The binder covers a mixed patch of its target, where greasy side chains and exposed prolines sit among many positively charged ones. The target is human methylmalonyl-CoA epimerase, a mitochondrial enzyme. Every structure and every change in binding described here is computed by a model; none of it has been measured.

Target sequence: MPSKLSKGSDLSLPVYPALPQQRFVRRLSSAALPSVGRLNHVAIAVPSLEEAAQKYRDVLGVKVSAPQSLPEHGVRVVFVELPNTKLELLEPLGSSSPIAGFLQKNSAGGIHHICLEVDDIHASMRHVGERVRLLDKQPKIGAHGLPVVFAHPKDLCGVLTELEEVKR

Starting binder sequence: QDFLEELLKAGYDPEDFDESLKEAFKNYLEALRDVERRGGRRRRRSSEDLRRARRRLRQAENSFQMMFAQWEAQQDQ

Here is the predicted structure of the unmutated complex.
Amino acid sequence: MPSKLSKGSDLSLPVYPALPQQRFVRRLSSAALPSVGRLNHVAIAVPSLEEAAQKYRDVLGVKVSAPQSLPEHGVRVVFVELPNTKLELLEPLGSSSPIAGFLQKNSAGGIHHICLEVDDIHASMRHVGERVRLLDKQPKIGAHGLPVVFAHPKDLCGVLTELEEVKR
Amino acid sequence: QDFLEELLKAGYDPEDFDESLKEAFKNYLEALRDVERRGGRRRRRSSEDLRRARRRLRQAENSFQMMFAQWEAQQDQ
Repeated sequence: MPSKLSKGSDLSLPVYPALPQQRFVRRLSSAALPSVGRLNHVAIAVPSLEEAAQKYRDVLGVKVSAPQSLPEHGVRVVFVELPNTKLELLEPLGSSSPIAGFLQKNSAGGIHHICLEVDDIHASMRHVGERVRLLDKQPKIGAHGLPVVFAHPKDLCGVLTELEEVKR
Repeated sequence: QDFLEELLKAGYDPEDFDESLKEAFKNYLEALRDVERRGGRRRRRSSEDLRRARRRLRQAENSFQMMFAQWEAQQDQ
């Protein structure tokens, strides 16, 4: 029984029933952690897709794809295939591009988000969603045709993070 | 996905958004209004128009949500 509640070291904690539930809320967080697999890609917003692709190819000697338009996602993309992941160079396309605001604040370009592979997007959303904000309550179909969800950057050290379901 | 309702409940004022976020918000609201106008049509051609309008709304909503999250992350630092 709390017999003395005073200011100072006794900052109030929620007073809820002392059932095993508080331990089993933590049990959910630890029982079957969803695995995060590979880094699927790093998305880099650029002001000019052709200039960026040329620079990456000429300066870093990497293989770049032809540009591809994804109007349903508001971007044009060039892929840079690396041995262990890929880079996605992204240029805004259309009036509703999700990267337009980033480029307004970062006019030379920059890393917009990272994408991590998961094998069960719903399990990942349950686990991650209890700890950080997700931008959607349900996964959406991403630019690769697979289920994705984004986690709020404030809750992951400032990094906008995409989870993409890739079944093995 | 009632993120607009959640945004208004949280008390955010669109006048505080930066210019790119204001534009994304405007595009989202216009797309929403467009879907609402087309929802009363009965013809087959109207169904295709409604599907296109809904696709546009999803794109505008996704863009606004992402830009809003990035803007929001900068406000409490």

On the target, the patch draws on helices, strands and loops. Its greasy part includes Pro98, Leu135, Phe150, Pro153 and Leu160, and its positive charges include Lys105, Arg133, Lys137, Lys140 and Lys154. The binder is a small helical protein, and its third helix does most of the work. There, binder Met66 sits against target His112, Phe150 and Leu160, while binder Glu72 forms a salt bridge with target Arg133. Around the edge, binder Glu6, Asp18 and Asp76 pair with target Lys137, Lys105 and Lys154. This design is the first baseline, and a variant replaces it only when the model ranks that variant higher.

What happens when two small alanines on helix 3 are enlarged, as A69L+A73V?

Prediction: the variant scores far below the baseline, which stays. In the baseline, binder Ala69 sits against target Leu135 and His152, and Ala73 against target Pro153 and Lys154. With Leu69 and Val73, the model cannot settle on a reliable placement for the binder. A likely reason is that the added bulk crowds a close-fitting surface, though the pair doesn't show which mutation matters more.

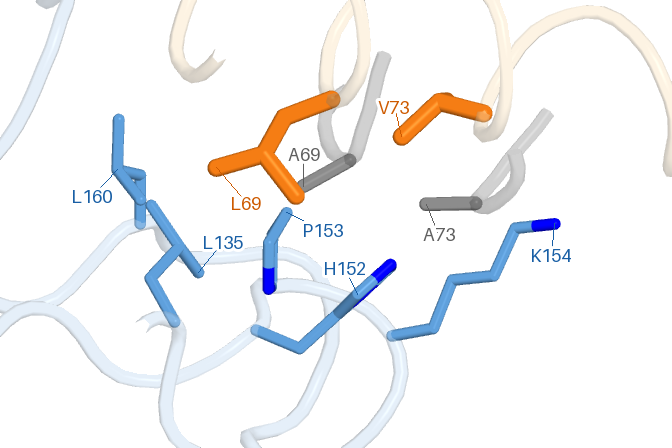
A69L+A73V beside target Leu135, His152, Pro153, Lys154 and Leu160, with old side chains gray, new ones orange and target residues blue. The close-ups each come from a single predicted structure, whose polar contacts are dashed; a bond that most other predictions lack is treated as absent in the text.

What does a positive charge do in the middle of helix 3, as Q65K?

Prediction: the mutation is computed to be favorable, and the variant becomes the new baseline. Binder Gln65 hydrogen-bonds to the backbone of target Leu135 and to the side chain of target Lys140. Lys65 gives up both and forms a salt bridge with target Asp136, although it also lies near Lys140, a like charge. The inference is that the attraction to Asp136 outweighs what is lost.

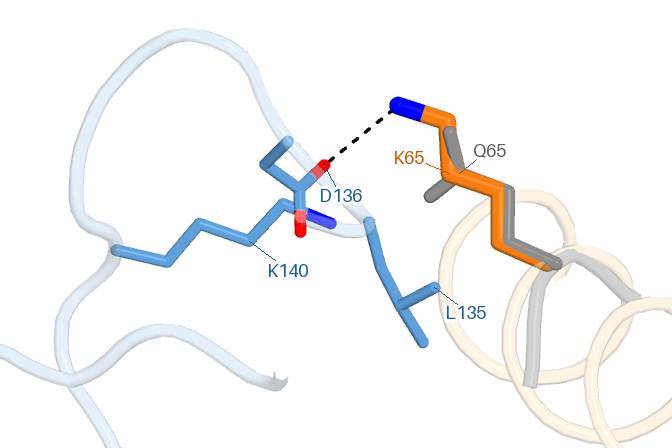
Q65K beside target Leu135, Asp136 and Lys140.

Can an aromatic ring replace the flexible methionine at the greasy center, as M66F?

Prediction: modelled binding gets much weaker, so the baseline stays. Met66 touches target Pro98, His112, Phe150 and Leu160; Phe66 keeps all of these and adds Leu135. Elsewhere, binder Asn27 loses its hydrogen bond to the backbone of target Ser95, and some helix 3 contacts are exchanged for others. Perhaps the stiffer ring fits less easily than methionine, but the contacts alone don't account for so large a drop.

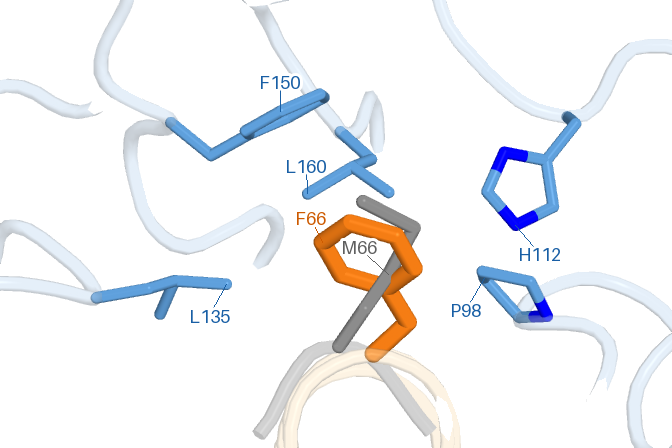
M66F beside target Pro98, His112, Leu135, Phe150 and Leu160.

What if a phenylalanine arrives one turn further along while a nearby acid is shortened, as Q70F+E72D?

Prediction: the variant is less likely to bind, by the model, and the baseline is kept. Binder Gln70 hydrogen-bonds to target His112 and also touches Leu160. Phe70 trades that hydrogen bond for contact with target Phe102, His112 and Leu160. Asp72 keeps Glu72's salt bridge with target Arg133 and its hydrogen bond to His152. Losing the polar link to His112 may contribute, but the two mutations can't be separated here.

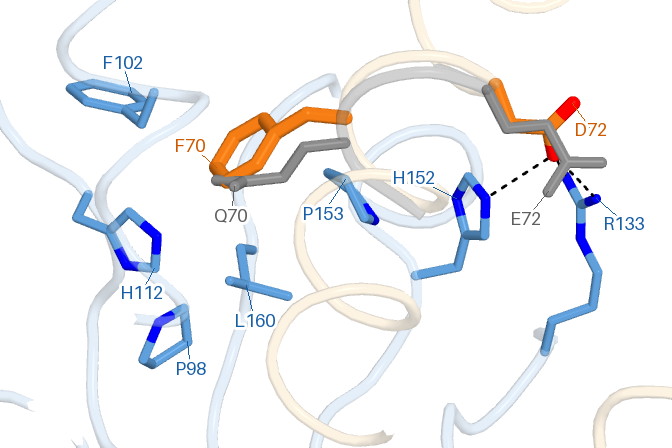
Q70F+E72D beside target Pro98, Phe102, His112, Arg133, His152, Pro153 and Leu160.

What follows from a new charge on helix 1 and the loss of a side chain on helix 3, as L8E+S63G?

Prediction: predicted affinity increases, and this variant becomes the baseline. Neither Leu8 nor Glu8 has a steady contact with the target. Ser63 hydrogen-bonds to the backbone of target Ser96 and rests on Pro98, whereas Gly63 hardly meets Pro98. Nearby, binder Arg58 gains a salt bridge with target Glu72, Arg55 rests on that same residue, and Arg56 reaches Ser96. One inference is that removing the serine side chain lets the helix sit so that these arginines can reach the target. How much each mutation contributes is unknown.

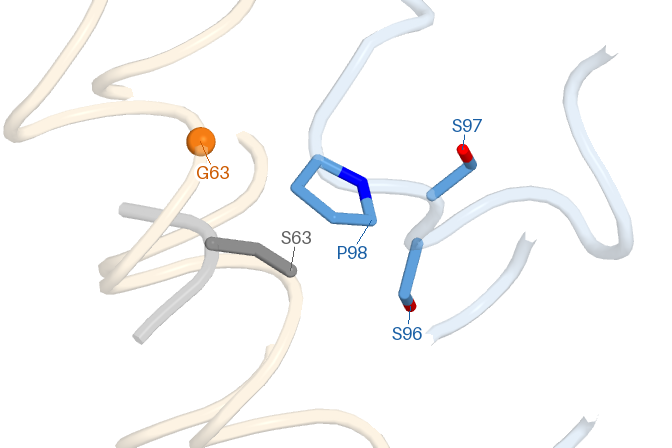
S63G beside target Ser96, Ser97 and Pro98.

Does the start of helix 2 respond to a shorter acid and a proline, as E19D+S20P?

Prediction: the modelled interaction is essentially unchanged, so the baseline stays. Glu19 has no steady target contact, and Asp19 only grazes target Gln104. Ser20 lies against target Lys105; Pro20 does the same and also touches Gln104. The small gain in contact at this edge appears to count for little.

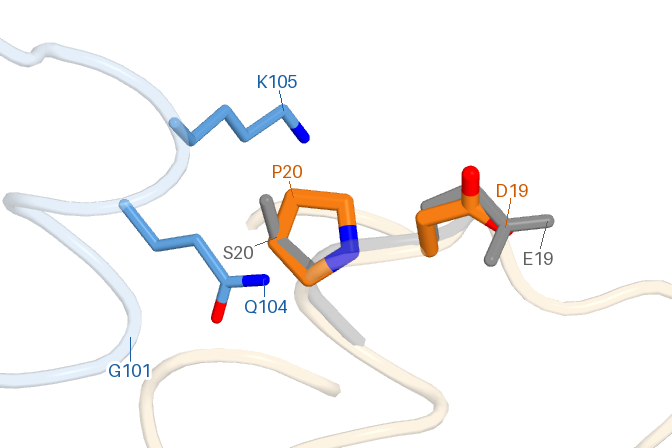
E19D+S20P beside target Gly101, Gln104 and Lys105.

Does a charge at the very first residue matter, as Q1R?

Prediction: the variant scores level with the baseline, which is kept. Neither Gln1 nor Arg1 has a steady contact with the target. A charge that meets no partner would be expected to change little.

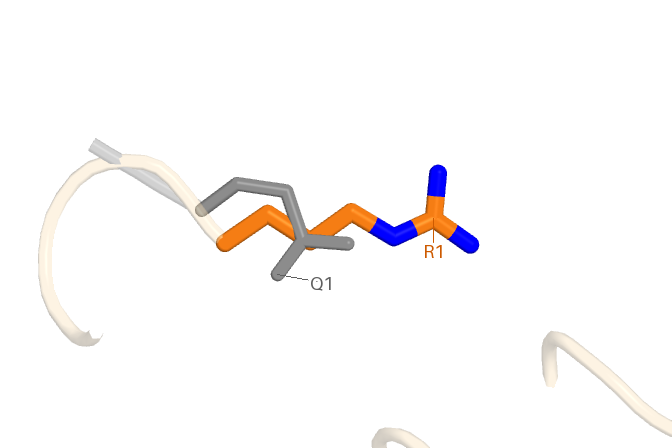
Q1R at the start of the binder, with no target residue close enough to be drawn.

What if an acid at the edge and an alanine at the center both become threonine, as D18T+A69T?

Prediction: the variant is computed to be strongly unfavorable, and the baseline stays. Thr18 loses the salt bridge that binder Asp18 makes with target Lys105. Thr69 still touches the residues that Ala69 touches: target Leu135, His152 and Pro153. Binder Arg58 also loses its salt bridge with target Glu72. The lost charge pairing is a plausible part of the cause, but the extra size at position 69 can't be ruled out.

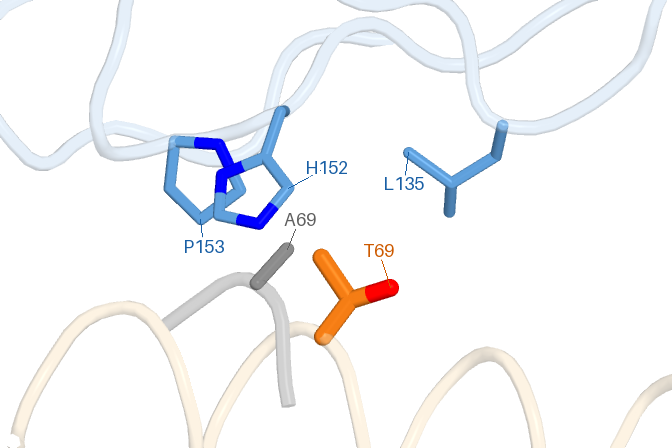
A69T, from the variant D18T+A69T, beside target Leu135, His152 and Pro153.

Can helix 3 take two large aromatic residues, as Q59Y+A73W?

Prediction: predicted affinity decreases sharply, so the baseline is kept. Gln59 hydrogen-bonds to the backbone of target Pro71 and Glu72. Tyr59 keeps the bond to Pro71, exchanges the other for one to Gly74, and still rests on this stretch of the target. Trp73 touches target Lys154 and Gly158 but loses Ala73's contact with Pro153. The likelier problem is tryptophan's size in a place that holds an alanine, though no variant tests it alone.

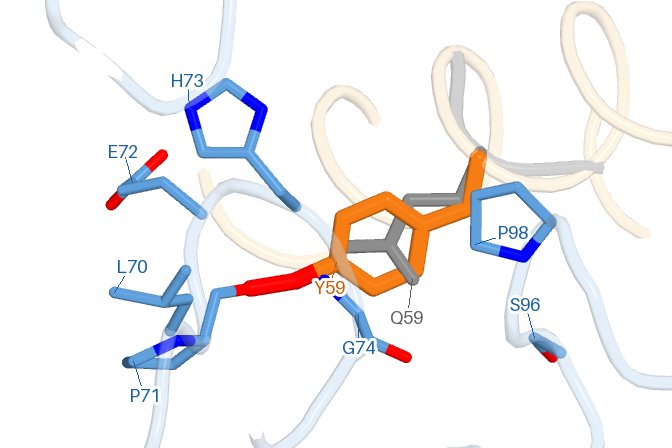
Q59Y, from the variant Q59Y+A73W, beside target Leu70, Pro71, Glu72, His73, Gly74, Ser96 and Pro98.

What does the helix 2 proline do on its own, as S20P?

Prediction: binding is modelled as about the same, and the baseline stays. As before, Pro20 keeps Ser20's contact with target Lys105 and adds one with Gln104. With no second mutation to blur the picture, the swap itself looks neutral, which suggests that this edge asks little of the side chain.

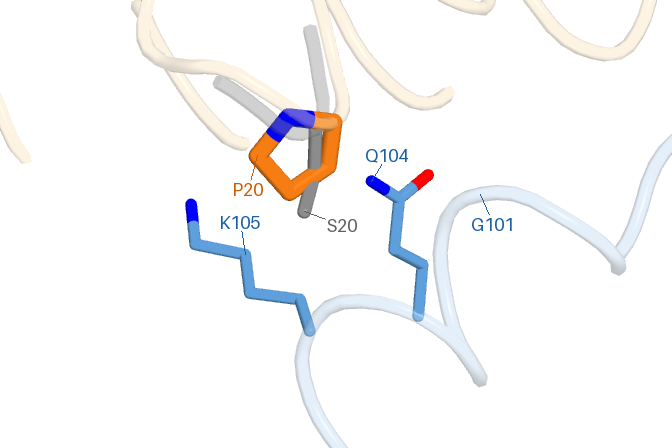
S20P beside target Gly101, Gln104 and Lys105.

What if one arginine is exchanged for lysine and another is placed at the alanine, as R55K+A69R?

Prediction: the variant is far less likely to bind, by the model, so the baseline holds. Binder Arg55 rests on target Pro71 and Glu72 and forms a salt bridge with Glu72. Ala69 lies against target Leu135, His152 and Pro153. In the variant, neither new side chain has a placement the model trusts. Arg69, long and charged where a small neutral residue was, is the more likely source of trouble, but that is an inference from a pair.

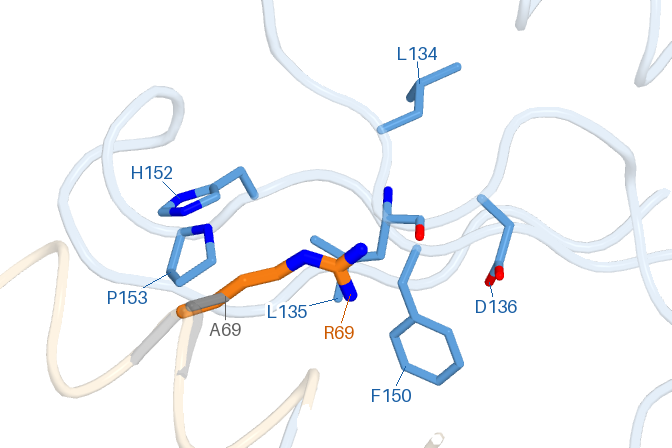
A69R, from the variant R55K+A69R, laid onto the earlier design's pose beside target Leu134, Leu135, Asp136, Phe150, His152 and Pro153.

Does an acid on helix 2 help when an arginine on helix 3 turns aromatic, as S20E+R56F?

Prediction: the variant scores neither clearly above nor below the baseline, which is kept. Glu20 touches target Gln104 and Lys105, where Ser20 touches only Lys105. Phe56 keeps Arg56's contact with target Ser96. Binder Met67 moves its contact from target Phe102 to Lys105. Since both positions keep their main contacts, a neutral result is unsurprising.

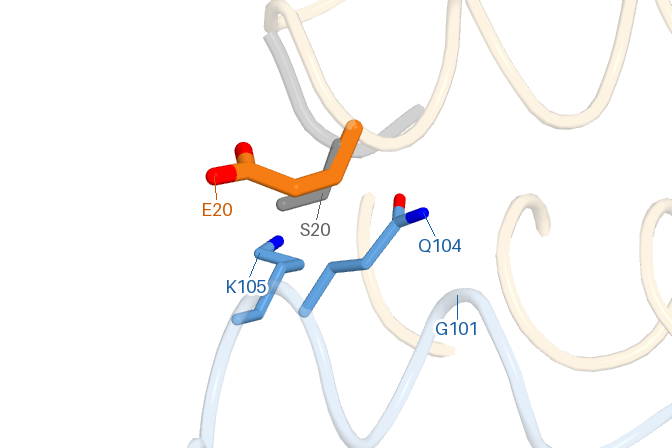
S20E, from the variant S20E+R56F, beside target Gly101, Gln104 and Lys105.

Does an earlier pair behave differently on the current baseline, as Q70F+E72D?

Prediction: this time the modelled interaction holds steady, and the baseline is unchanged. Gln70 now only grazes target Phe102, His112, Pro153 and Leu160, with no hydrogen bond to His112 to lose. Phe70 settles against Phe102, Pro153 and Leu160. Asp72 keeps its links to target Arg133 and His152 and adds a salt bridge with Lys154. The absence of that hydrogen bond at the outset may explain why the pair no longer scores lower.

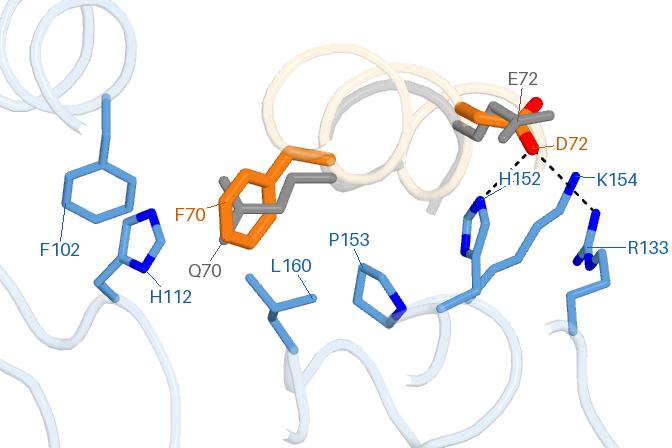
Q70F+E72D beside target Phe102, His112, Arg133, His152, Pro153, Lys154 and Leu160.

What if the same phenylalanine comes with a new acid near the end of helix 3, as Q70F+Q74E?

Prediction: the variant scores above the baseline and takes its place. Phe70 again rests on target Phe102, Pro153 and Leu160, which Gln70 only grazes. Binder Gln74 hydrogen-bonds to target Lys105, and Glu74 turns that link into a salt bridge. Met66 gives up its contact with target His112. An acid facing a lysine is a natural match and may drive the gain, but Q74E is not tested alone.

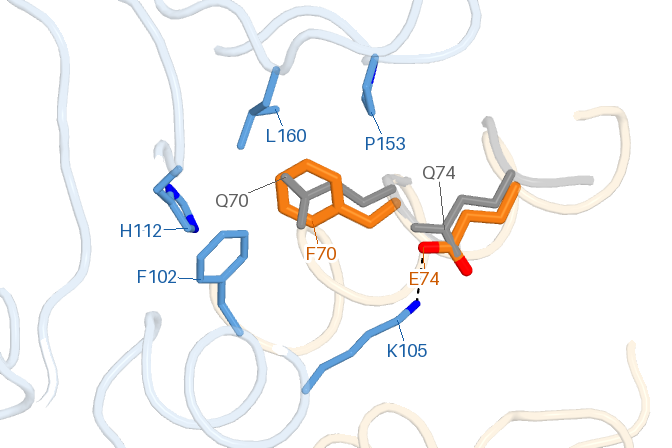
Q70F+Q74E beside target Phe102, Lys105, His112, Pro153 and Leu160.

Can two polar neighbors on helix 3 be trimmed, as E61D+N62T?

Prediction: predicted affinity barely moves, and the baseline stays. Glu61 has no steady target contact, while Asp61 forms a salt bridge with target Lys140 but lies near Asp136, a like charge. Thr62 loses Asn62's hydrogen bond to Lys140 and rests on target Pro98 instead. The new salt bridge may make up for the lost hydrogen bond.

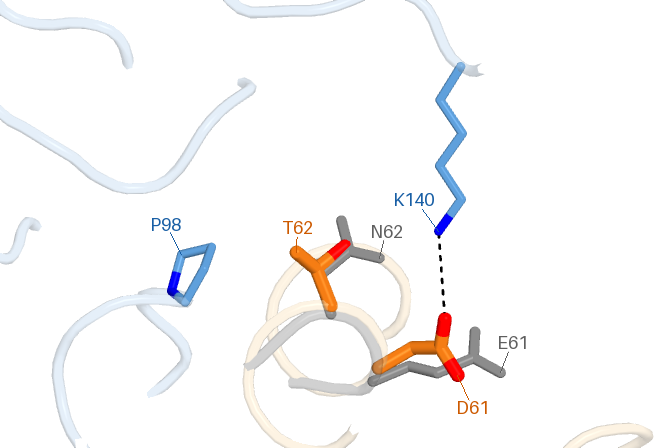
E61D+N62T beside target Pro98 and Lys140.

What if one lysine is added to helix 3 and another is removed, as Q59K+K65L?

Prediction: the variant is computed to be highly unfavorable, so the baseline is kept. Lys59 keeps the hydrogen bond to the backbone of target Pro71 but loses the one to Glu72. Leu65 gives up the salt bridge with target Asp136 and makes only faint contact there. The whole binder shifts, and Glu6 loses its salt bridge with target Lys137. Losing charge pairs probably hurts, though the share of each mutation is unclear.

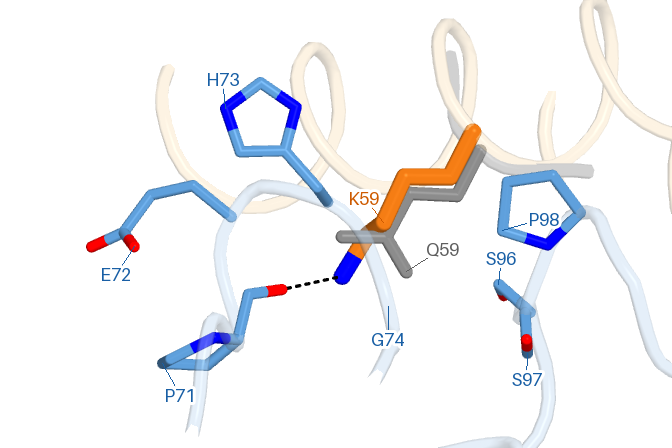
Q59K, from the variant Q59K+K65L, beside target Pro71, Glu72, His73, Gly74, Ser96, Ser97 and Pro98.

Can a greasy side chain on helix 3 become an acid, as M67D?

Prediction: the variant is about as likely to bind as the baseline, by the model, and the baseline stays. Met67 touches target Gly101 and Phe102; Asp67 keeps Gly101 and loses Phe102. Neighboring Met66 gains contact with target Pro98 and His112, which may offset the loss.

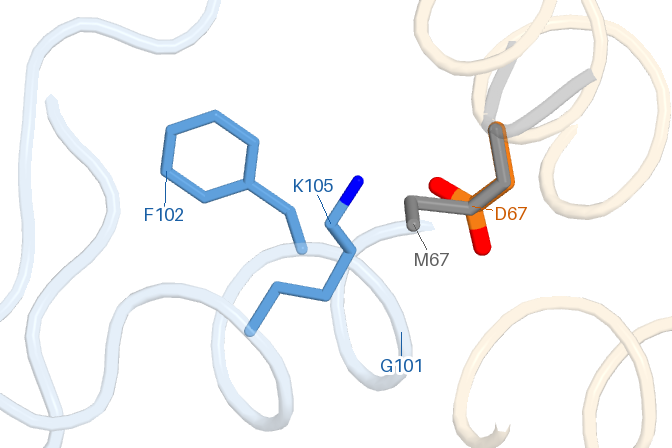
M67D beside target Gly101, Phe102 and Lys105.

What if that methionine is cut back to alanine and the nearby acid shortened, as M67A+E72D?

Prediction: the modelled interaction gets much weaker, and the baseline is retained. Ala67 has no steady contact with the target, so both Gly101 and Phe102 lose their partner. Asp72 keeps the salt bridge with target Arg133 and the hydrogen bond to His152. Binder Gln59 also lets go of target His73 and Pro98. Loss of methionine's bulk is a reasonable suspect, but the contacts don't settle the cause.

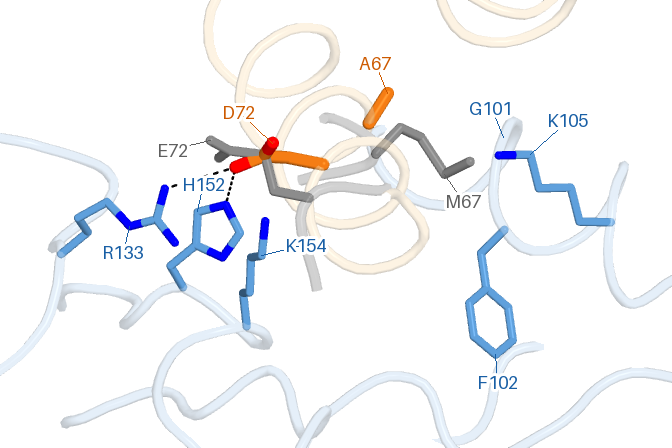
M67A+E72D beside target Gly101, Phe102, Lys105, Arg133, His152 and Lys154.

The overall best is therefore the baseline that carries Q65K, L8E+S63G and Q70F+Q74E. It is predicted to bind far better than the starting design.

Final binder sequence: QDFLEELEKAGYDPEDFDESLKEAFKNYLEALRDVERRGGRRRRRSSEDLRRARRRLRQAENGFKMMFAFWEAEQDQ

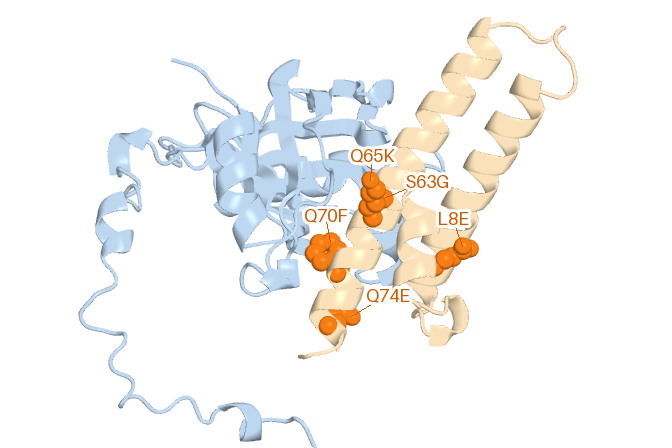
The whole final complex, with the target pale blue, the binder pale orange and the side chains that differ from the start shown as orange spheres.

What does this target want from a binder? The predictions favor a third helix that is slim where it lies closest, greasy beside the target's own greasy residues, and charged to match its neighbors. Positions 69 and 73 call for alanine: every larger replacement tried there falls in a variant that scores far lower, though always with a second mutation. Position 66 favors flexible methionine over phenylalanine. At position 70, phenylalanine suits target Phe102, Pro153 and Leu160, but its value depends on the rest of the design.

Charge works best when it has a partner. Lysine at 65 faces target Asp136, and that swap is favorable by itself. Acids at 18 and 74 face Lys105, and glutamate at 72 faces Arg133; these are sensible to keep, although their evidence comes from paired mutations. Glutamine at 59 also looks worth keeping, since both variants that replace it score far lower. Positions 1 and 20 tolerate change, and 67 accepts aspartate, while its change to alanine appears only in a much weaker pair. Above all, the predictions advise against adding bulk at the alanines or giving up matched charges. Whether any of these designs truly binds remains unknown.